Heavy-chain and light-chain variants of an antibody Fv against a DUF2124 domain-containing protein

The target is a DUF2124 domain-containing protein from Candidatus Methanosuratincola, with sequence: MLLESKVEVKGLSGLSKSFRAAVESIGKEGDMLFVGSPFTCLPFAEFLSYGIRDFPLKPFFMPSSEASKIREIVKDEGYGYQLGKLKAGTDYRIVTLLGGLAIPKYGVPPKVLKEAIDSLPGKKDKVAVCFQGSLRSPEWTNTFQFKYLIDTDLTVAME
The starting design is an antibody Fv, heavy and light chains each numbered sequentially from 1: VH: EVQLVESGGGLVQPGGSLRLSCAASGFSIDESSMHWVRQAPGKGLEWVAGILKEFDETYYADSVKGRFTISADTSKNTAYLQMNSLRAEDTAVYYCARSGGLSNWYLAYWGQGTLVTVSS VL: DIQMTQSPSSLSASVGDRVTITCRASQFVFSILLAWYQQKPGKAPKLLIYGASNLASGVPSRFSGSGSGTDFTLTISSLQPEDFATYYCQQWFGGEITFGQGTKVEIK

A model of the two together, with the target as the first chain:
């Protein structure tokens, strides 16, 4: 059983640093697959890709469980990283699940997602990047063996 | 030049239906998300619906869910808003808007708006 | 649902004044998901600021944005006559898009 590590971080700087450390611990070569709902998760996939831009990992995005719609994430001079053309990786070293997958309006059943990911090539070590604990529930942690779970602190003061 | 032109607004009775169109030029509508944002007279902006055609995904504000349907026809480069079971509170100027790309959620381009009046 | 509350709802200021508008979210919002819009009477909104602090194309440098978490600020460093407008913040987090209620800036 692979070791699971959970890190609670503050702000975008803490998120980027923690993600970078997790990737460095797992491996910096091969392909990175970000998995999320396009509407909620793409900005974070691009932000995280920028934070590891000096690693030889090549980033890709899978919308929900739709493996046929995987796109590369590419650098754009005007806006940093953006989605490129339809193109799948050939050796996914790391699969990063983004918290938008657990939002009820846009969620994907964990078992359906696991089947889609299992069909893809590579070692596929799992990382979770959560907001408000969205991937901490048993339905996610029982379905996926996360090597790292990074949960961003979303504290709001009570009035 | 990116241009968005809305059409199909008008006067309709409560319970009626209306279809809005947003004709796009200067870009392909599958290169970004397309949105409808409305503004009631004297009021602020309210997002209504969005479509990310590249991923076949649609999104709705709770106030219109079940009554409105957003769609897109890439061959005509046009987005649509089918509005059913219209209510007086749906009276507004309806703007079509486009994000900056597939991964941008900022509404970088806006049409001129089309007025929908729901009145008996 | 995330609510965005702007302050003030309206203000009057003189040409040359520094104007500050705030937007408070009911929940944490990442700055990369926050935008500001300007709307002049009878016109469609126009994007001013994206990612909380980045100027959109063609926007004068007197406009700036800042903030993180729940508190975001739009600043006009030296108000010009053409800045008479209503300003809206907008967020995208948790799969919903919401606007603030708007801040009307009147010059006088």
All structures, and all effects on binding, are computed estimates that no experiment has yet tested.

1. Model output for heavy-chain Phe55 to Thr and Trp105 to Tyr with light-chain Ser31 to Ile: impaired binding to the target. The starting design is kept. In it, heavy-chain Phe55, in CDR-H2, lies against target Pro38, Pro63 and Leu83. Heavy-chain Trp105, in CDR-H3, covers target Phe39 and Pro43, while light-chain Ser31, in CDR-L1, makes only slight contact with target Leu12. None of the three new side chains is placed reliably, so their contacts cannot be compared. Thr is smaller and more polar than Phe, which may suit the nonpolar surface at position 55 less well, but the three effects cannot be separated.

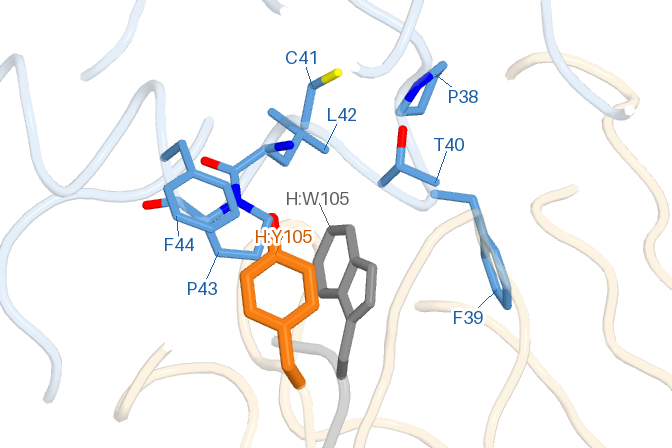
Close-up of heavy-chain Trp105 to Tyr laid onto the earlier design's pose, with the old side chain in gray, the new one in orange and target residues, including Phe39 and Pro43, in blue. In every panel, a dashed line is a polar contact in that particular model; the text goes by what most predictions agree on, which may be fewer bonds.

2. With light-chain Ile32 to Phe, predicted binding improves, and the variant becomes the best design so far. Position 32 is in CDR-L1. Both Ile and Phe touch target Leu12, Pro43, Phe44 and Phe47, so the list of neighbors does not change. The likely gain is in the quality of the contact, since a larger aromatic side chain can offer more nonpolar surface to these residues. Elsewhere, light-chain Trp92 loses its contact with target Phe39.

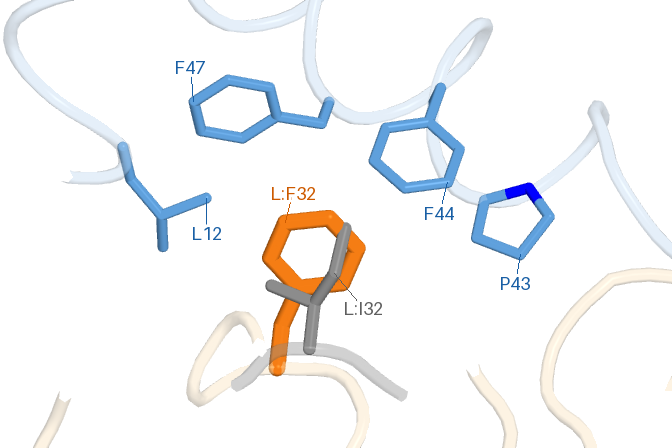
Close-up of light-chain Ile32 to Phe beside target Leu12, Pro43, Phe44 and Phe47.

3. Swap in heavy-chain Trp105 to Phe and the binder is predicted to end up binding just like the best design so far, which stays in place. In that design Trp105 rests on target Phe39, and Phe105 does the same. One aromatic side chain appears able to stand in for the other here, despite the smaller size of Phe. Light-chain Ile97 loses its contact with target Phe39, with no visible cost in the prediction.

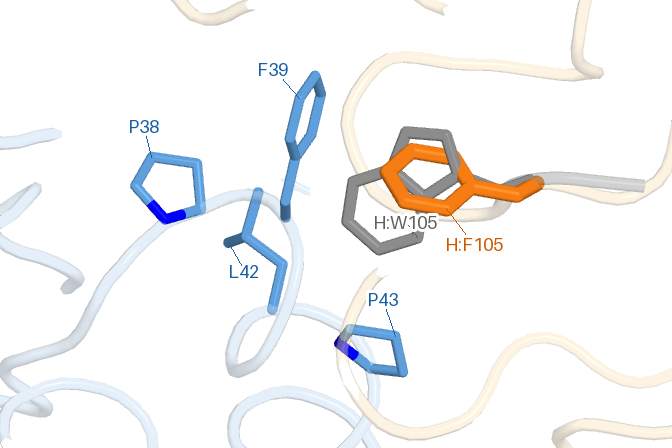
Close-up of heavy-chain Trp105 to Phe near target Pro38, Phe39, Leu42 and Pro43.

4. In the variant with heavy-chain Trp105 to Arg and Tyr106 to Gly, the binder's predicted hold on the target is unchanged, and neither swap is carried forward. Trp105 gives up its contact with target Phe39. Arg105 instead touches target Pro43 and hydrogen-bonds to the backbone of target Pro38 and Phe39. Gly106 no longer reaches target Tyr79, which Tyr106 had contacted. Heavy-chain His35 and light-chain Trp92 gain contact with target Phe39, while heavy-chain Ser103 loses target Leu42 and light-chain Tyr50 loses target Tyr79. The new polar contacts may offset the lost ones, though the pair does not show what each swap does alone.

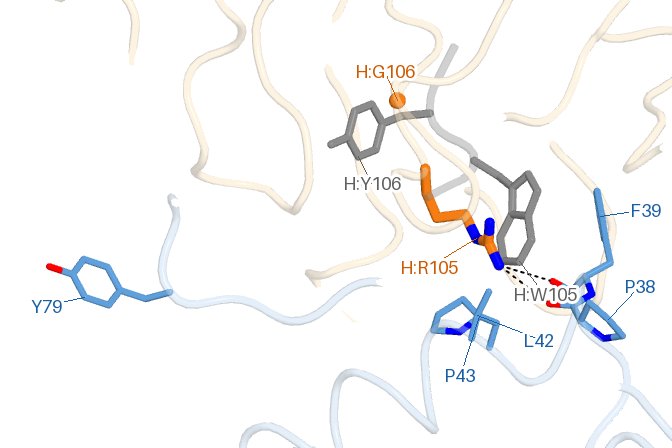
Close-up of heavy-chain Trp105 to Arg and Tyr106 to Gly near target Pro38, Phe39, Pro43 and Tyr79.

5. Model output for heavy-chain Ser103 to Phe: severely impaired binding to the target. The variant is set aside. Ser103, in CDR-H3, sits against target Leu42 and Glu46 and hydrogen-bonds to Glu46. The model gives no dependable position for Phe103. As the only swap, it accounts for the predicted loss. A plausible reason is that Phe is much bulkier than Ser and has no side-chain group to hydrogen-bond with the acidic Glu46.

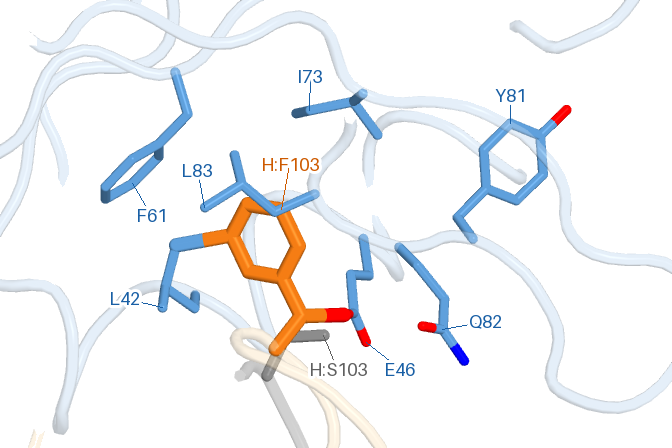
Close-up of heavy-chain Ser103 to Phe near target Leu42, Glu46, Gln82 and Leu83.

6. With heavy-chain Glu57 to Phe and light-chain Phe28 to His, predicted binding weakens greatly, and the best design so far stands. Glu57, in CDR-H2, touches target Pro38. Phe28, in CDR-L1, lies against target Gly11, Leu154 and Val156. Neither replacement is placed with confidence. His is more polar than Phe and may be a poorer partner for Leu154 and Val156, but the loss could come from either swap or from both.

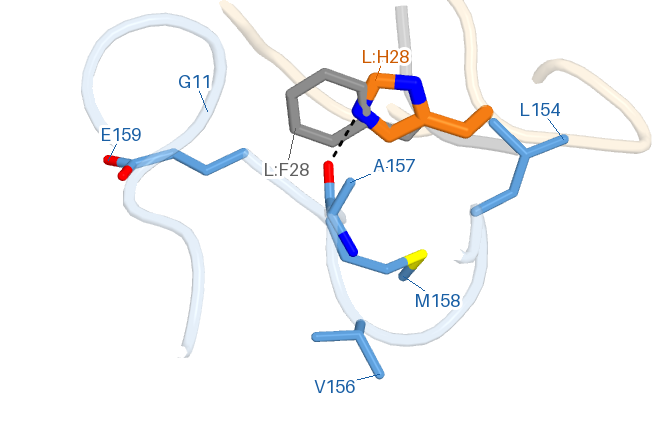
Close-up of light-chain Phe28 to His near target Gly11, Leu154 and Val156.

7. Swap in heavy-chain Tyr106 to Phe and the binder is predicted to end up binding just like the best design so far, which is retained. Tyr106, in CDR-H3, touches target Tyr79, and Phe106 has no steady target contact. Light-chain Leu33 also loses target Phe44, and light-chain Ile97 loses target Phe39. Since the prediction holds despite these losses, the contact between Tyr106 and target Tyr79 probably contributes little.

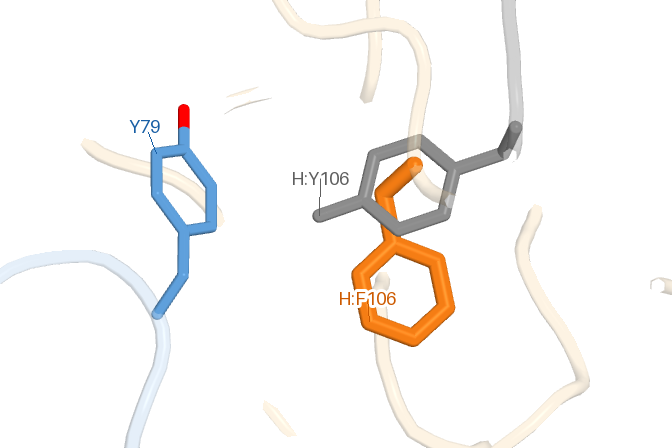
Close-up of heavy-chain Tyr106 to Phe near target Tyr79.

8. In the variant with heavy-chain Phe55 to Ile and Trp105 to Val, the binder's predicted hold on the target is far weaker, and neither swap is kept. Phe55 spans target Pro38, Pro63 and Leu83, and Trp105 touches target Phe39. The model cannot settle either new side chain. Ile and Val are nonpolar but smaller than the residues they replace and lack an aromatic ring, so contact may be poorer. How much each swap contributes remains open.

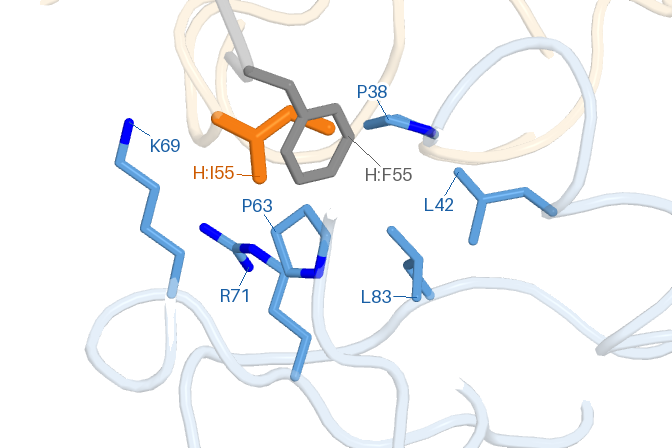
Close-up of heavy-chain Phe55 to Ile near target Pro38, Pro63, Arg71 and Leu83.

9. Model output for heavy-chain Asn104 to Pro and light-chain Gly94 to Leu: greatly improved binding to the target. Both swaps are carried forward in the new best design so far. Asn104, in CDR-H3, only grazes target Tyr79, and Pro104 has no steady target contact. Gly94, in CDR-L3, has a slight contact with target Thr40, whereas Leu94 reaches Thr40, Phe44 and Phe131. Heavy-chain Glu57 now touches target Phe39 and hydrogen-bonds to Ser37 and to the backbone of Phe39. Light-chain Phe30 loses target Phe131, and light-chain Phe32 loses target Leu12 and Phe44. Leu94 may help by adding nonpolar surface, but the pair was not tested separately.

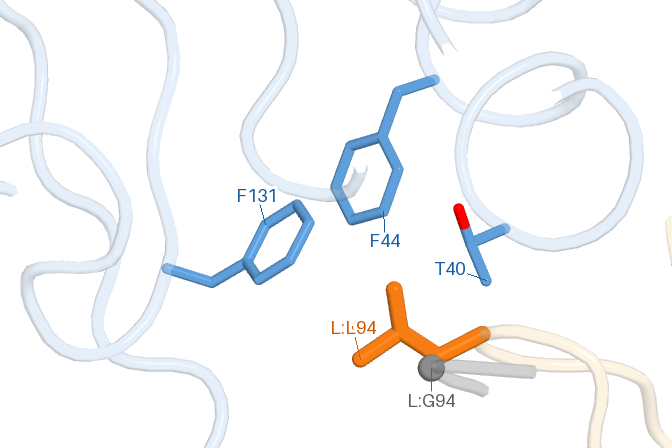
Close-up of light-chain Gly94 to Leu beside target Thr40, Phe44 and Phe131.

10. With heavy-chain Leu102 to Gly, predicted binding weakens greatly, and Leu102 is retained. This CDR-H3 residue lies against target Arg71. Gly102 has only faint contacts with target Leu42, Gln82 and Leu83, and the whole binder shifts on the target. Heavy-chain Thr58 loses the hydrogen bond from its backbone to target Tyr106, and light-chain Phe28 loses a backbone-to-backbone hydrogen bond with target Leu154. Light-chain Phe30 and Phe32 regain some nonpolar contacts, evidently not enough to compensate. Gly has no side chain to replace the surface that Leu provides, which may explain the loss.

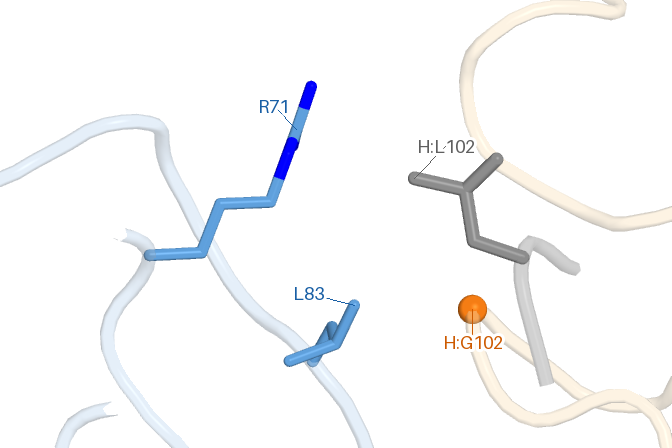
Close-up of heavy-chain Leu102 to Gly near target Arg71 and Leu83.

11. Swap in light-chain Phe32 to Leu and the binder is predicted to end up far weaker, so Phe32 stays. In the best design so far, Phe32 touches target Pro43, Glu46, Phe47 and Tyr79. Leu32 touches only Leu12 and Phe47. Light-chain Asn54 also loses a hydrogen bond to the backbone of target Gly78, while heavy-chain Leu52 gains contact with target Pro38. Leu is nonpolar but smaller than Phe and not aromatic, so it probably covers this surface less fully.

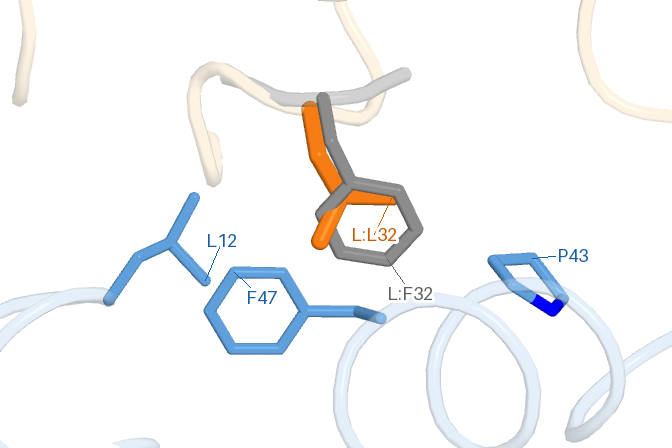
Close-up of light-chain Phe32 to Leu, with the old binder laid onto the new pose, near target Leu12, Pro43 and Phe47.

12. In the variant with heavy-chain Tyr59 to Arg and Gly101 to Ser and light-chain Ile97 to Tyr, the binder's predicted hold on the target is stronger. All three swaps enter the new best design so far. Tyr59, in CDR-H2, touches target Phe39, Thr40 and Tyr106. Arg59 keeps Phe39 and Tyr106 and adds a hydrogen bond to Ser37. Ser101 only brushes target Gln82, where Gly101 had no steady contact. Tyr97, in CDR-L3, now covers target Phe39, which Ile97 did not. Heavy-chain Pro104 gains target Pro43, while heavy-chain Leu102 loses target Arg71. Arg59 and Tyr97 both add contacts that could help, but the credit is shared.

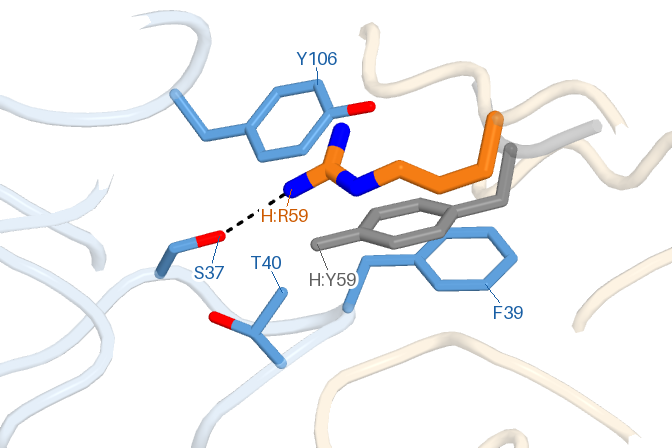
Close-up of heavy-chain Tyr59 to Arg near target Ser37, Phe39, Thr40 and Tyr106.

13. Model output for heavy-chain Ile51 to Tyr with light-chain Gln27 to Ile and Trp92 to Leu: impaired binding to the target. None of the three is adopted. Positions 51 and 27 have only marginal target contacts before and after. The clearest change is at light-chain position 92, in CDR-L3, where Trp lies against target Thr40, Pro43 and Phe44 but Leu only brushes Pro43. Neighboring light-chain Phe93 also loses target Phe44 and Phe131. The smaller Leu may leave this nonpolar surface less covered, although the other two swaps could also contribute.

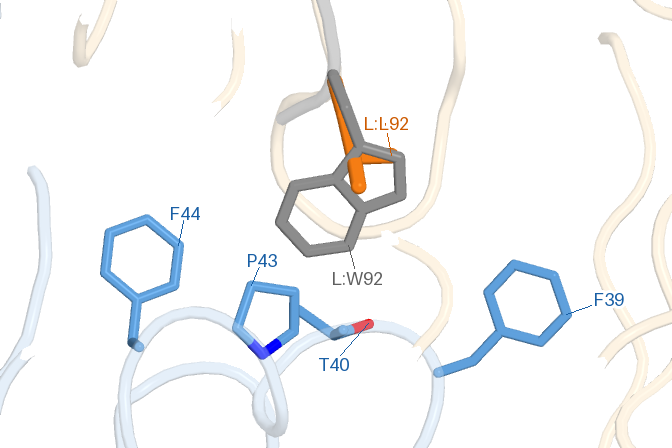
Close-up of light-chain Trp92 to Leu near target Phe39, Thr40, Pro43 and Phe44.

14. With heavy-chain Glu57 to Asp and Trp105 to Arg, predicted binding weakens, and the best design so far is unchanged. Glu57 hydrogen-bonds to target Ser37 and to the backbone of target Phe39, and touches Pro38 and Phe39. Asp57 keeps the Phe39 contacts but loses Ser37 and Pro38. Arg105 keeps target Pro43 and adds a salt bridge with Glu46 and a hydrogen bond to the backbone of Tyr79. Asp has the same charge as Glu but a shorter side chain, which may cost it reach. The pair alone cannot assign the loss.

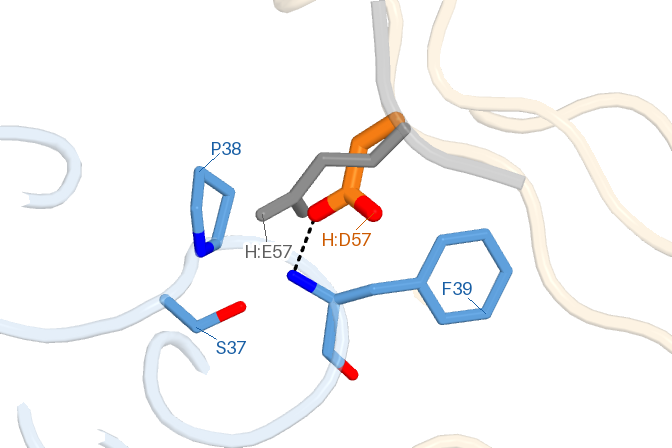
Close-up of heavy-chain Glu57 to Asp near target Ser37, Pro38 and Phe39.

15. Swap in heavy-chain Trp105 to Arg and Ala108 to Thr with light-chain Ala56 to Gln, and the binder is predicted to end up binding just like the best design so far, which remains the reference. Arg105 again keeps target Pro43 and forms a salt bridge with Glu46. Positions 108 and 56 have no steady target contact before or after. Light-chain Tyr97 loses target Phe39, which may offset the favorable pairing of opposite charges at Glu46.

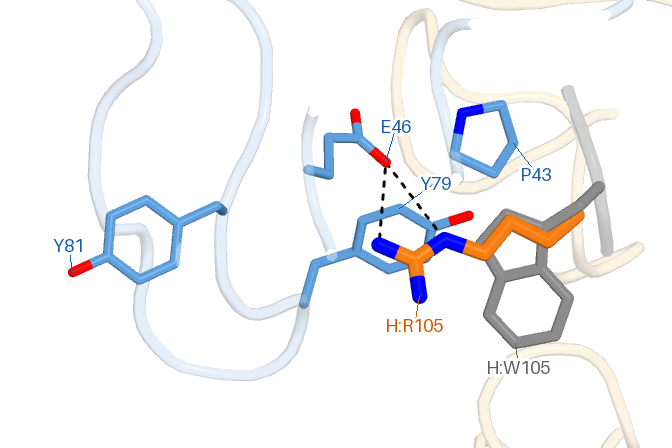
Close-up of heavy-chain Trp105 to Arg near target Pro43, Glu46, Tyr79 and Tyr81.

16. In the variant with heavy-chain Leu52 to Tyr and Phe55 to Ile and light-chain Leu94 to Ile, the binder's predicted hold on the target is far weaker, and all three swaps are dropped. Leu52, in CDR-H2, touches target Pro38 and Phe39. Phe55 covers Pro38, Pro63 and Leu83, and Leu94 touches Thr40. The model places none of the replacements reliably. Losing the larger aromatic surface of Phe55 may matter, but the contacts cannot show which swap does the damage.

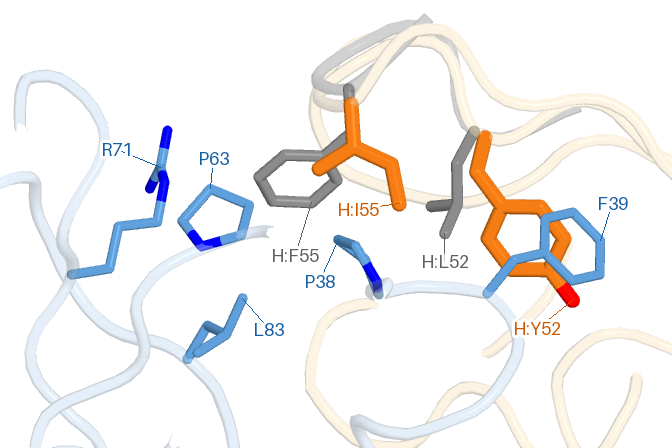
Close-up of heavy-chain Leu52 to Tyr and Phe55 to Ile, laid onto the earlier design's pose, near target Pro38, Phe39, Pro63 and Leu83.

17. Model output for light-chain Gly95 to Gln: impaired binding to the target. Gly95 is kept. This CDR-L3 residue makes slight contact with target Phe39 and Thr40, while Gln95 touches target Tyr106. Nearby, light-chain Phe28 loses its backbone-to-backbone hydrogen bond with target Leu154, Phe30 loses Leu15 and Trp92 loses Phe44. The larger, polar Gln may disturb these neighbors more than its own new contact repays.

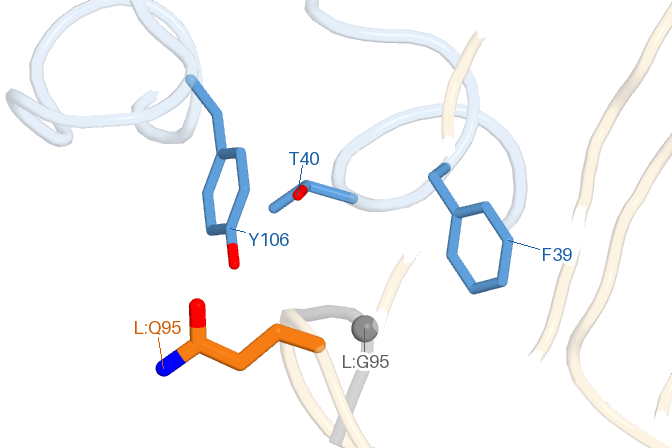
Close-up of light-chain Gly95 to Gln near target Phe39, Thr40 and Tyr106.

The best design overall is the variant from paragraph 12, which also carries light-chain Phe32, heavy-chain Pro104 and light-chain Leu94. It is predicted to bind far more strongly than the starting design. Its sequence is: VH: EVQLVESGGGLVQPGGSLRLSCAASGFSIDESSMHWVRQAPGKGLEWVAGILKEFDETRYADSVKGRFTISADTSKNTAYLQMNSLRAEDTAVYYCARSGSLSPWYLAYWGQGTLVTVSS VL: DIQMTQSPSSLSASVGDRVTITCRASQFVFSFLLAWYQQKPGKAPKLLIYGASNLASGVPSRFSGSGSGTDFTLTISSLQPEDFATYYCQQWFLGEYTFGQGTKVEIK

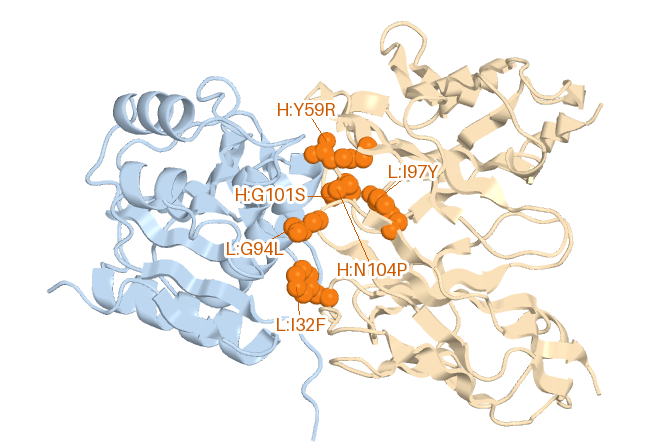
The whole final complex, with the target in pale blue, the binder in pale orange and the side chains that differ from the start as orange spheres.

What the predictions favor at this site

This target presents a largely nonpolar surface, with polar and charged groups at a few points. The predictions favor a broad aromatic side chain at light-chain position 32, against target Leu12, Pro43, Phe44 and Phe47: Phe outranks both Ile and Leu in single swaps. Heavy-chain Leu102 and Ser103 are also supported by single swaps. Position 102 needs a nonpolar side chain rather than none, and position 103 favors a small polar one beside Glu46 over a bulky aromatic. Light-chain position 95 favors Gly over Gln.

Other lessons are less certain because swaps came together. Heavy-chain Phe55 looks important against target Pro38, Pro63 and Leu83, since every variant replacing it with Thr or Ile is predicted to lose. Glu57 seems best kept at full length for target Ser37 and Phe39, and light-chain Phe28 and Trp92 are best left as large aromatics. Light-chain Leu94 and Tyr97 and heavy-chain Arg59 arrive in improved variants, but their separate contributions are unknown.

Heavy-chain position 105 is more forgiving: Phe alone is neutral, and so is Arg in two combinations. Heavy-chain Tyr106 can become Phe without predicted cost. The changes to avoid are those that shrink the nonpolar contacts at light-chain position 32 or heavy-chain position 102, or crowd heavy-chain position 103.